Let's begin with the starting design, a helical minibinder of 83 residues that rested two of its helices against the bacterial protein EthD. Every structure and every change in binding here was computed, not measured.

Target sequence: MPKVVITAQIEDPDKWEKGFRTHGPLFRSQTVTKPISFATIAGNQVAVCAEPDDLDAFMKGMDSPATAEAMAFDGVKRETVKIFVLDKEFKV

Starting binder: DLEELLKREDVQQAFLDRLGQFNMFFRTKRRKLKERGEKTGDKAEANRLIARVDAAVAKKAKPMEVIRDRIFEIQDEQARERQ

Modelled complex:
């Protein structure tokens, strides 16, 4: 299944991470069972990389009220969210 | 002791999952109370009930958040040791 990269602006990196790292049940309900990688940078930005077991279920979950509430809890600026499905490969 | 238990990944996972489920449950409760107030027009009653939920959540969450923060510190340390 393709990896999905999600980027966003956040109100506060510490608040975001403390909330984000408690969302295991939500992420598993959206078919994410593999480890999630993430980084925060200066300027209150975040990138997350997940590999869902079922991409369609994951993408539907991204539109759910539960995800909207979790993002609000973490201080994510919803309008800045970008989702990249990594479905192309360049062999090096 | 408790510090040694918190070093175990299964203990960390179980605790963080329970805290996550607690937070999800009460976020859903808050949302449903807000929706009820909008549907009935009695937003003042909905807000009073939401304030009660928030107060109860804050009281119960504080000791869990102390443990949560300690688990995060341990996980970050364990990740550095694997580098």
């Amino acid at each position: 299944m393709p990896k999905v990269v999600i980027t966003a602006q956040i109100e506060d990196p510490d608040k975001w991470e403390k909330g984000f790292r408690t969302h295991g049940p939500l992420f598993r309900s959206q078919t994410v069972t593999k480890p999630i990688s993430f980084a925060t940078i200066a300027g209150n930005q975040v990138a997350v990389c997940a590999e869902p077991d079922d991409l369609d279920a994951f993408m539907k979950g991204m539109d759910s009220p539960a995800t909207a509430e979790a993002m609000a809890f973490d201080g994510v600026k919803r309008e800045t969210v970008k989702i990249f499905v990594l479905d192309k490969e360049f062999k090096v | 002791d408790l510090e040694e238990l918190l070093k175990r990944e299964d203990v960390q996972q179980a605790f963080l999952d329970r805290l996550g489920q607690f937070n999800m449950f009460f976020r859903t409760k808050r949302r449903k109370l807000k929706e009820r107030g909008e549907k009935t027009g009695d937003k003042a009653e909905a807000n009073r009930l939401i304030a009660r939920v928030d107060a109860a959540v804050a009281k119960k969450a504080k000791p869990m958040e102390v443990i949560r923060d300690r688990i995060f510190e341990i996980q970050d340390e364990q990740a550095r040791e694997r580098q």

Along the binder's second helix, Asp17 and Gln21 lay against target Pro25, with Asp17 also forming a salt bridge to target Arg28. Binder Met24 met target Leu26, binder Arg27 leaned on target Glu69 and Phe73, and binder Arg31 paired with that same glutamate.

On the binder's third helix, Phe72 sat against target Lys18 and Arg21. Binder Asp69 paired with the lysine, while binder Arg68 brought a like charge close to it. Binder Gln75 and Asp76 held the target arginine through a hydrogen bond and a salt bridge, respectively.

## Variant 1: Q13W

The first substitution was Q13W, and the predicted outcome was essentially no change in binding. Glutamine and tryptophan both only grazed target Arg28, so the large ring apparently found little to hold. The starting design stayed.

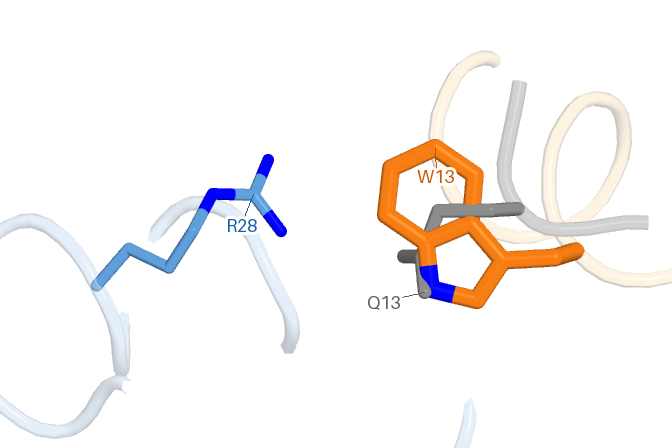
Q13W beside target Arg28, with the old side chain in gray, the new one in orange and the target in blue. The close-ups each come from a single predicted structure, whose polar contacts are dashed; the text counts only contacts that most of the models share.

## Variant 2: F72Y

Our calculations indicated that F72Y strongly disfavored complex formation. Phenylalanine had rested on target Lys18 and Arg21, but with tyrosine the binder could not be placed reliably. Perhaps the added hydroxyl was poorly accommodated against the hydrocarbon stems of those side chains.

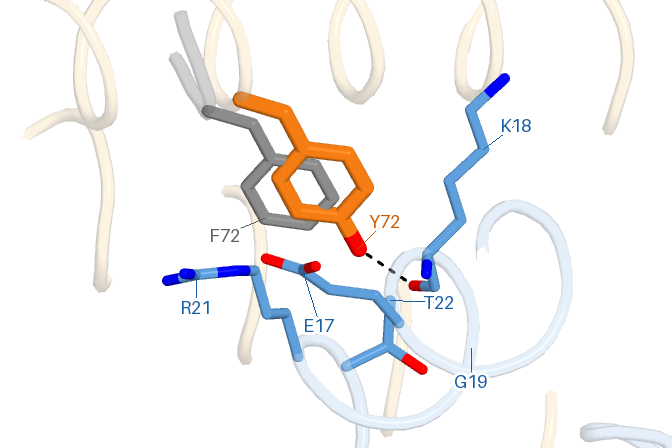
F72Y among target Glu17, Lys18, Arg21 and Thr22.

## Variant 3: D17F+R68D+F72Q

Within the binding region, D17F+R68D+F72Q was predicted to weigh heavily against binding. No dependable arrangement emerged. Losing the charge that paired with target Arg28 and the ring against target Lys18 and Arg21 may have outweighed any relief of repulsion near that lysine.

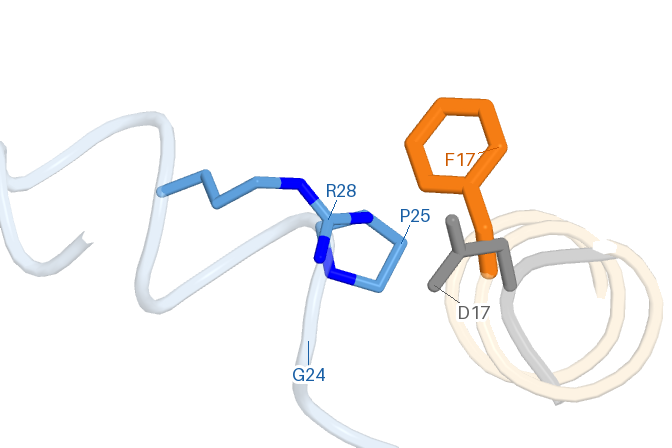
D17F laid onto the earlier design's pose, near target Gly24, Pro25 and Arg28.

## Variant 4: D17L+R31V+D69W

Judged against the starting design, the D17L+R31V+D69W variant had a far looser predicted hold. Its placement was uncertain, but the original side chains had formed salt bridges with target Arg28, Glu69 and Lys18, respectively. Hydrophobic replacements could not supply those pairings, a plausible collective cost.

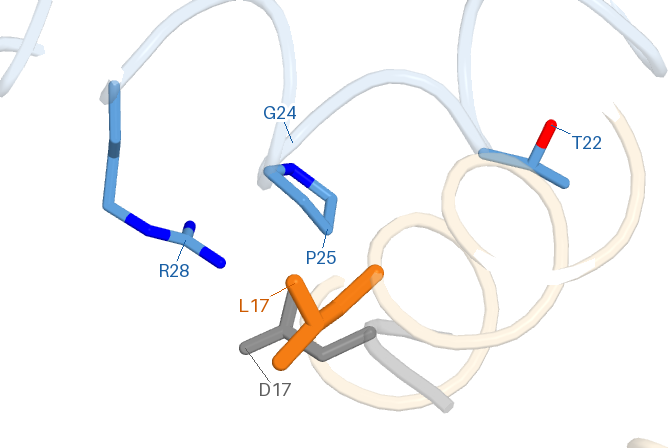
D17L superimposed on the earlier design's pose, near target Thr22, Pro25 and Arg28.

## Variant 5: F72M

F72M, compared with the starting design, produced tighter computed binding. Methionine kept the contacts with target Lys18 and Arg21 and reached target Glu17, perhaps because a flexible nonpolar chain could mold to them. Elsewhere, binder Leu16 settled on target Arg21 and binder Asn23 on target Phe73, although binder Asp76 lost its salt bridge. F72M was carried forward.

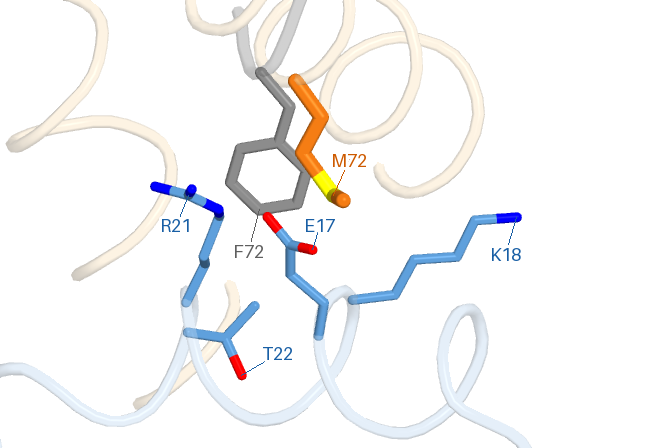
F72M with target Glu17, Lys18, Arg21 and Thr22.

## Variant 6: R27A+R36W+M72F

Next came R27A+R36W+M72F, and the predicted outcome was an improvement over the methionine design. Alanine largely withdrew from target Glu69 and Phe73, while binder Met24 gained packing against target Ala70 and Phe73, possibly using the vacated room. The restored phenylalanine sat on target Lys18 and Arg21, with a backbone hydrogen bond to the latter. Binder position 36 made no lasting contact before or after. No substitution could be credited alone, and all three entered the best design so far.

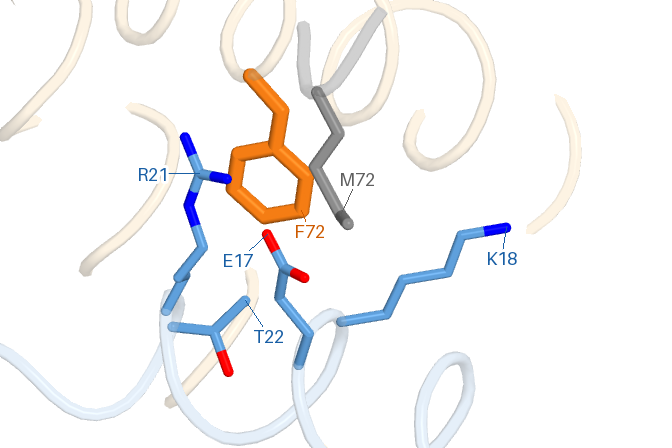
M72F beside target Glu17, Lys18, Arg21 and Thr22.

## Variant 7: N23R+D76A

The calculations indicated that N23R+D76A made complex formation much less favorable. The new arginine kept asparagine's contact with target Phe73 and added a hydrogen bond to target Thr22. However, alanine gave up the salt bridge to target Arg21, and binder Met24 came off target Phe73. The losses apparently dominated.

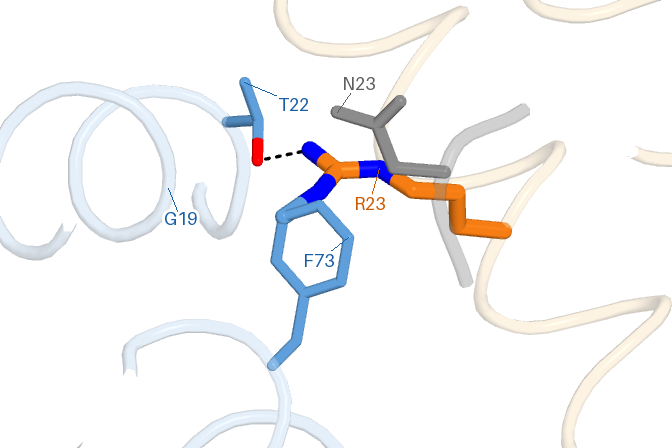
N23R near target Gly19, Thr22 and Phe73.

## Variant 8: R68S+F72R

On the third helix, R68S+F72R disfavored binding in the model. Serine let go of target Lys18, as did the arginine replacing phenylalanine. That arginine formed salt bridges with target Asp14 and Glu17, but also sat close to positively charged target Arg21. Notice that extra salt bridges did not guarantee a better design.

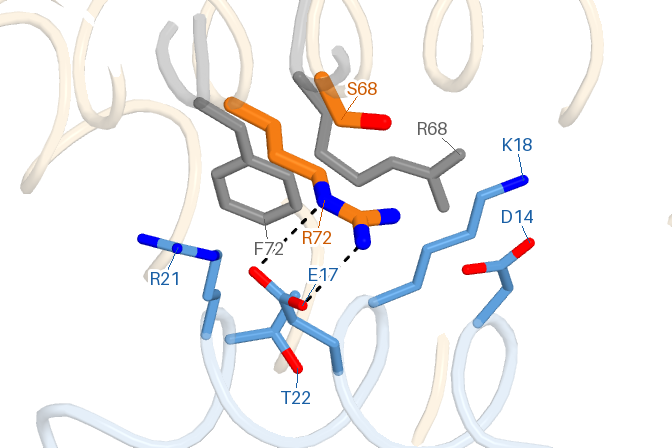
R68S+F72R among target Asp14, Glu17, Lys18 and Arg21.

## Variant 9: N23M+Q75A+D76Q

Against the best design so far, N23M+Q75A+D76Q had a much weaker predicted grip. There was no trustworthy structure to inspect. The substitutions altered a contact with target Phe73 and replaced the side chains that hydrogen-bonded and salt-bridged to target Arg21, which may have left it poorly held.

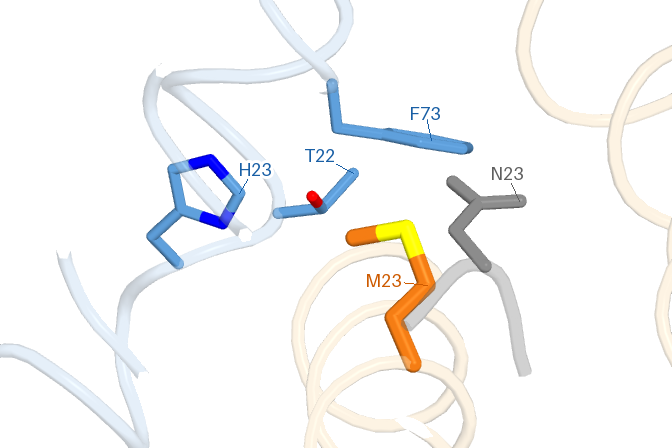
N23M beside target Thr22, His23 and Phe73.

## Variant 10: L16F

L16F produced far looser modelled binding than the best design so far. Leucine had only brushed target Arg21 and Thr22, whereas phenylalanine pressed against both. Yet binder Phe72 lost its backbone hydrogen bond and binder Met24 left target Ala70, suggesting that the added bulk disturbed the fit elsewhere.

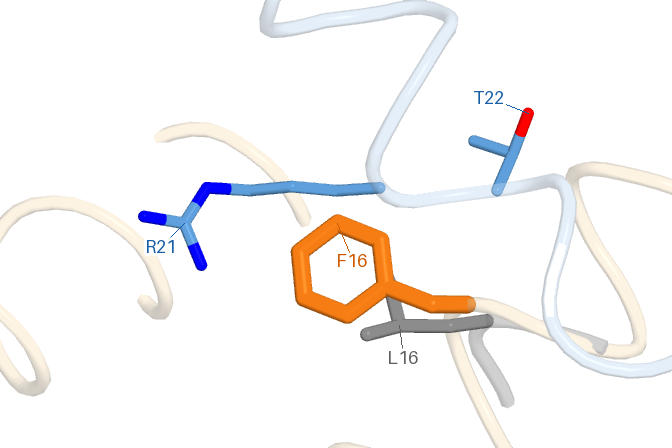
L16F next to target Arg21 and Thr22.

## Variant 11: D17S+L19F+M24E

The binder then received D17S+L19F+M24E, and the outcome was a steep decline in predicted binding. No convincing complex emerged. Serine removed the charge facing target Arg28, phenylalanine enlarged a side chain touching target Thr22, and glutamate put negative charge where methionine had met target Glu69. Any of these could have contributed.

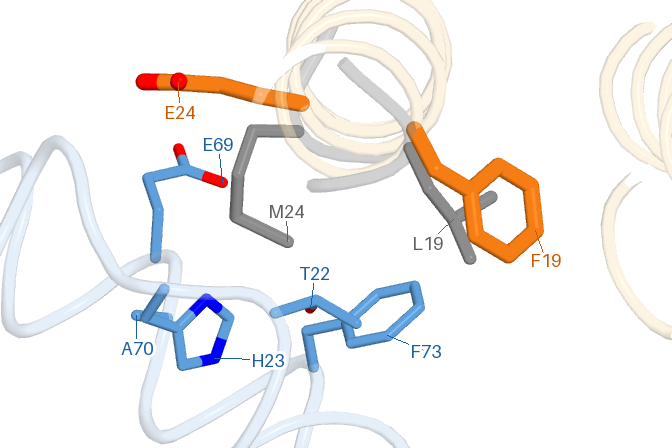
L19F+M24E laid onto the earlier design's pose, with target Thr22, Glu69, Ala70 and Phe73.

## Variant 12: L16A

By our calculations, L16A greatly disfavored the complex. Alanine, like leucine, scarcely reached target Arg21 and Thr22, but the binder shifted and its Phe72 lost the backbone hydrogen bond. With both larger and smaller residues faring badly, leucine may have served as a spacer.

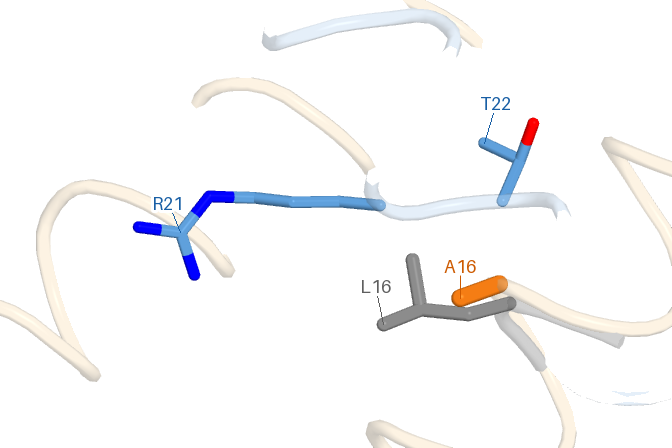
L16A next to target Arg21 and Thr22.

## Variant 13: N23R+M24I+R31H

Along the second helix, N23R+M24I+R31H was predicted to impair binding severely. The original residues had covered target Glu69, Ala70 and Phe73, and the variant's position could not be established. Losing the salt bridge to that glutamate, or exchanging flexible methionine for branched isoleucine, might have mattered.

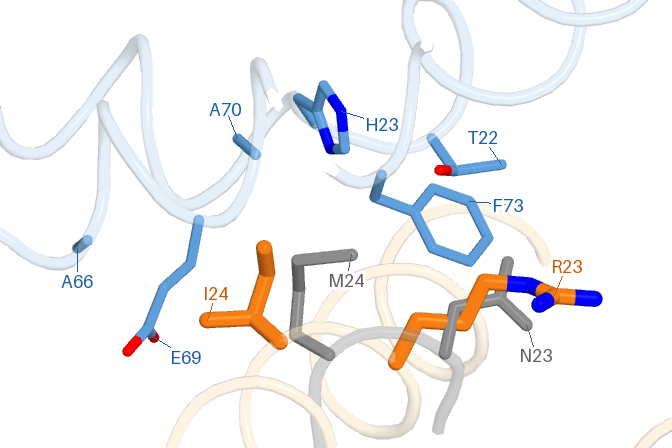
N23R+M24I among target Thr22, His23, Glu69, Ala70 and Phe73.

## Variant 14: Q21F+A27Y+R68S

Set beside the best design so far, Q21F+A27Y+R68S had a far looser computed hold. Its geometry was unresolved. Large rings replaced side chains that had skimmed target Pro25, Glu69 and Phe73, so crowding was possible, and the arginine resting on target Lys18 was gone too.

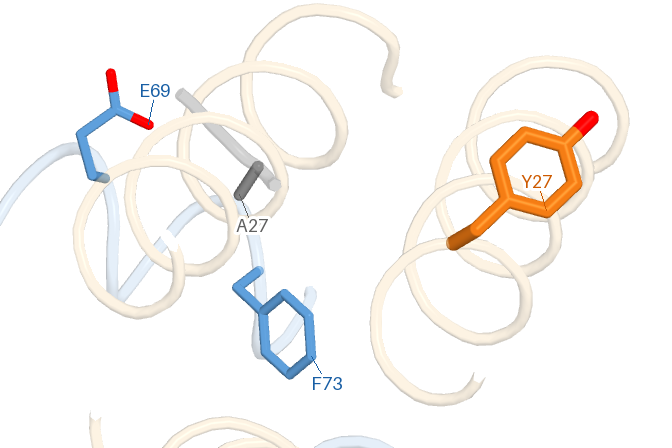
A27Y overlaid on the earlier design's pose, beside target Glu69 and Phe73.

## Variant 15: N23E+F72G

N23E+F72G gave much weaker predicted binding than the best design so far. Glutamate preserved asparagine's contact with target Phe73, but glycine left target Lys18 and hardly reached target Arg21. The missing ring seemed the likelier cause, although neither substitution was tested alone.

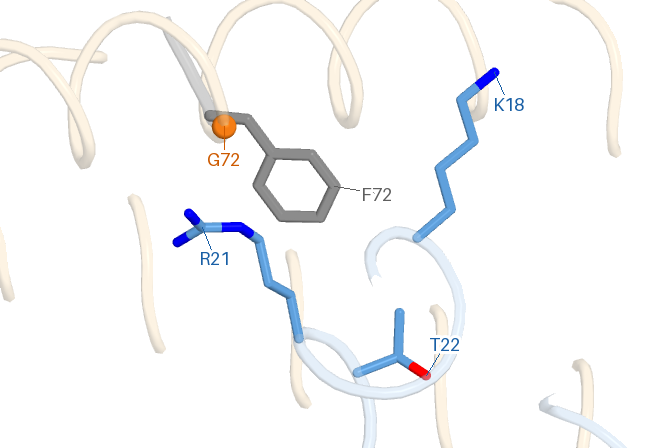
F72G with target Lys18, Arg21 and Thr22.

## Variant 16: D17Y+G20N+Q21V

With D17Y+G20N+Q21V, the expected outcome for binding was a large decline. Asparagine added hydrogen bonds to target His23 and the backbone of target Thr22. Tyrosine, however, stayed on target Pro25 without the salt bridge to target Arg28, and valine made no persistent contact. Binder Leu19 and Met24 also lost packing, and the new bonds apparently could not compensate.

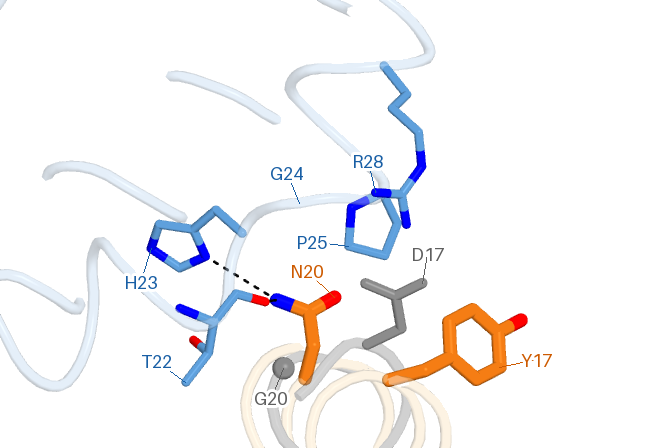
D17Y+G20N along target Thr22, His23, Pro25 and Arg28.

## Variant 17: G20H+Q21E

Our calculations indicated that G20H+Q21E favored complex formation. Where glycine had merely grazed target Thr22, histidine nestled against target Thr22, His23 and Pro25 and hydrogen-bonded to that His23. Glutamate, like the glutamine before it, hardly met target Pro25. Binder Asp69 also regained its salt bridge with target Lys18. The contacts pointed toward histidine without isolating its effect, and both substitutions were kept.

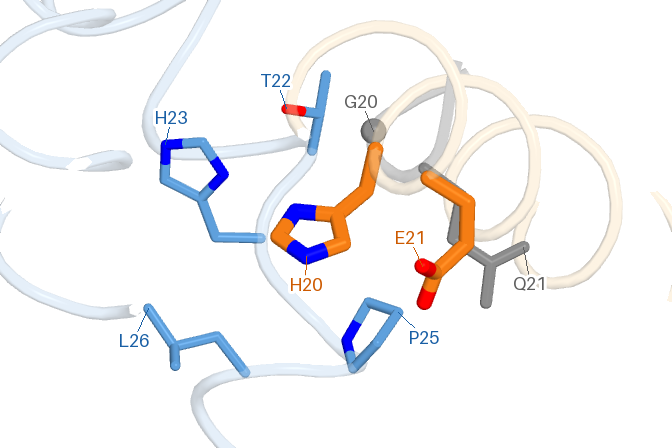
G20H+Q21E beside target Thr22, His23, Pro25 and Leu26.

## What this target wants

The best design overall was variant 17, which differed from the start by G20H+Q21E+R27A+R36W. It was predicted to bind far better, through a confidently modelled interface.

Final binder: DLEELLKREDVQQAFLDRLHEFNMFFATKRRKLKEWGEKTGDKAEANRLIARVDAAVAKKAKPMEVIRDRIFEIQDEQARERQ

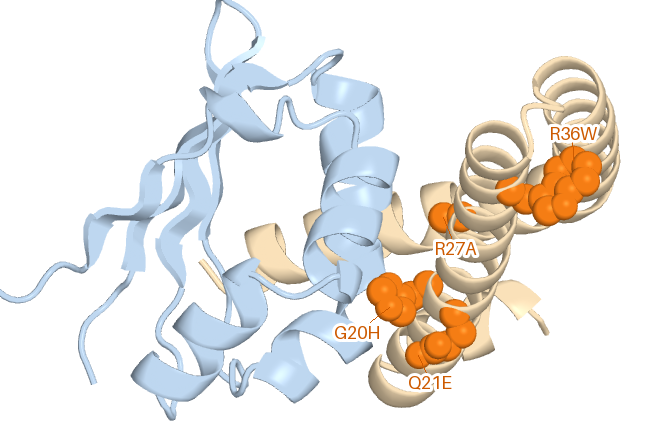
The final complex, with the target in pale blue, the binder in pale orange and the side chains of G20H+Q21E+R27A+R36W as orange spheres.

So what should we take away? First, the predictions favored complementary charges: binder Asp17 opposite target Arg28, binder Arg31 opposite target Glu69, and binder Asp69 and Asp76 opposite target Lys18 and Arg21, supported by a hydrogen bond from binder Gln75. These positions were only changed in combinations, so their individual worth remained uncertain.

Second, they favored well-fitted packing. Binder position 72 suited a sizeable nonpolar side chain, with methionine ahead in the direct comparison and phenylalanine present in the best design. That design also set binder Asn23 and Met24 against target Phe73, kept binder position 27 small, and placed at binder position 20 a histidine able to both pack and hydrogen-bond.

Finally, the predictions argued against tyrosine at binder position 72 and against a much larger or smaller residue in place of binder Leu16. They also disfavored combinations that stripped away the charged partners or put a polar residue or glycine at binder position 72, even when new contacts appeared in exchange.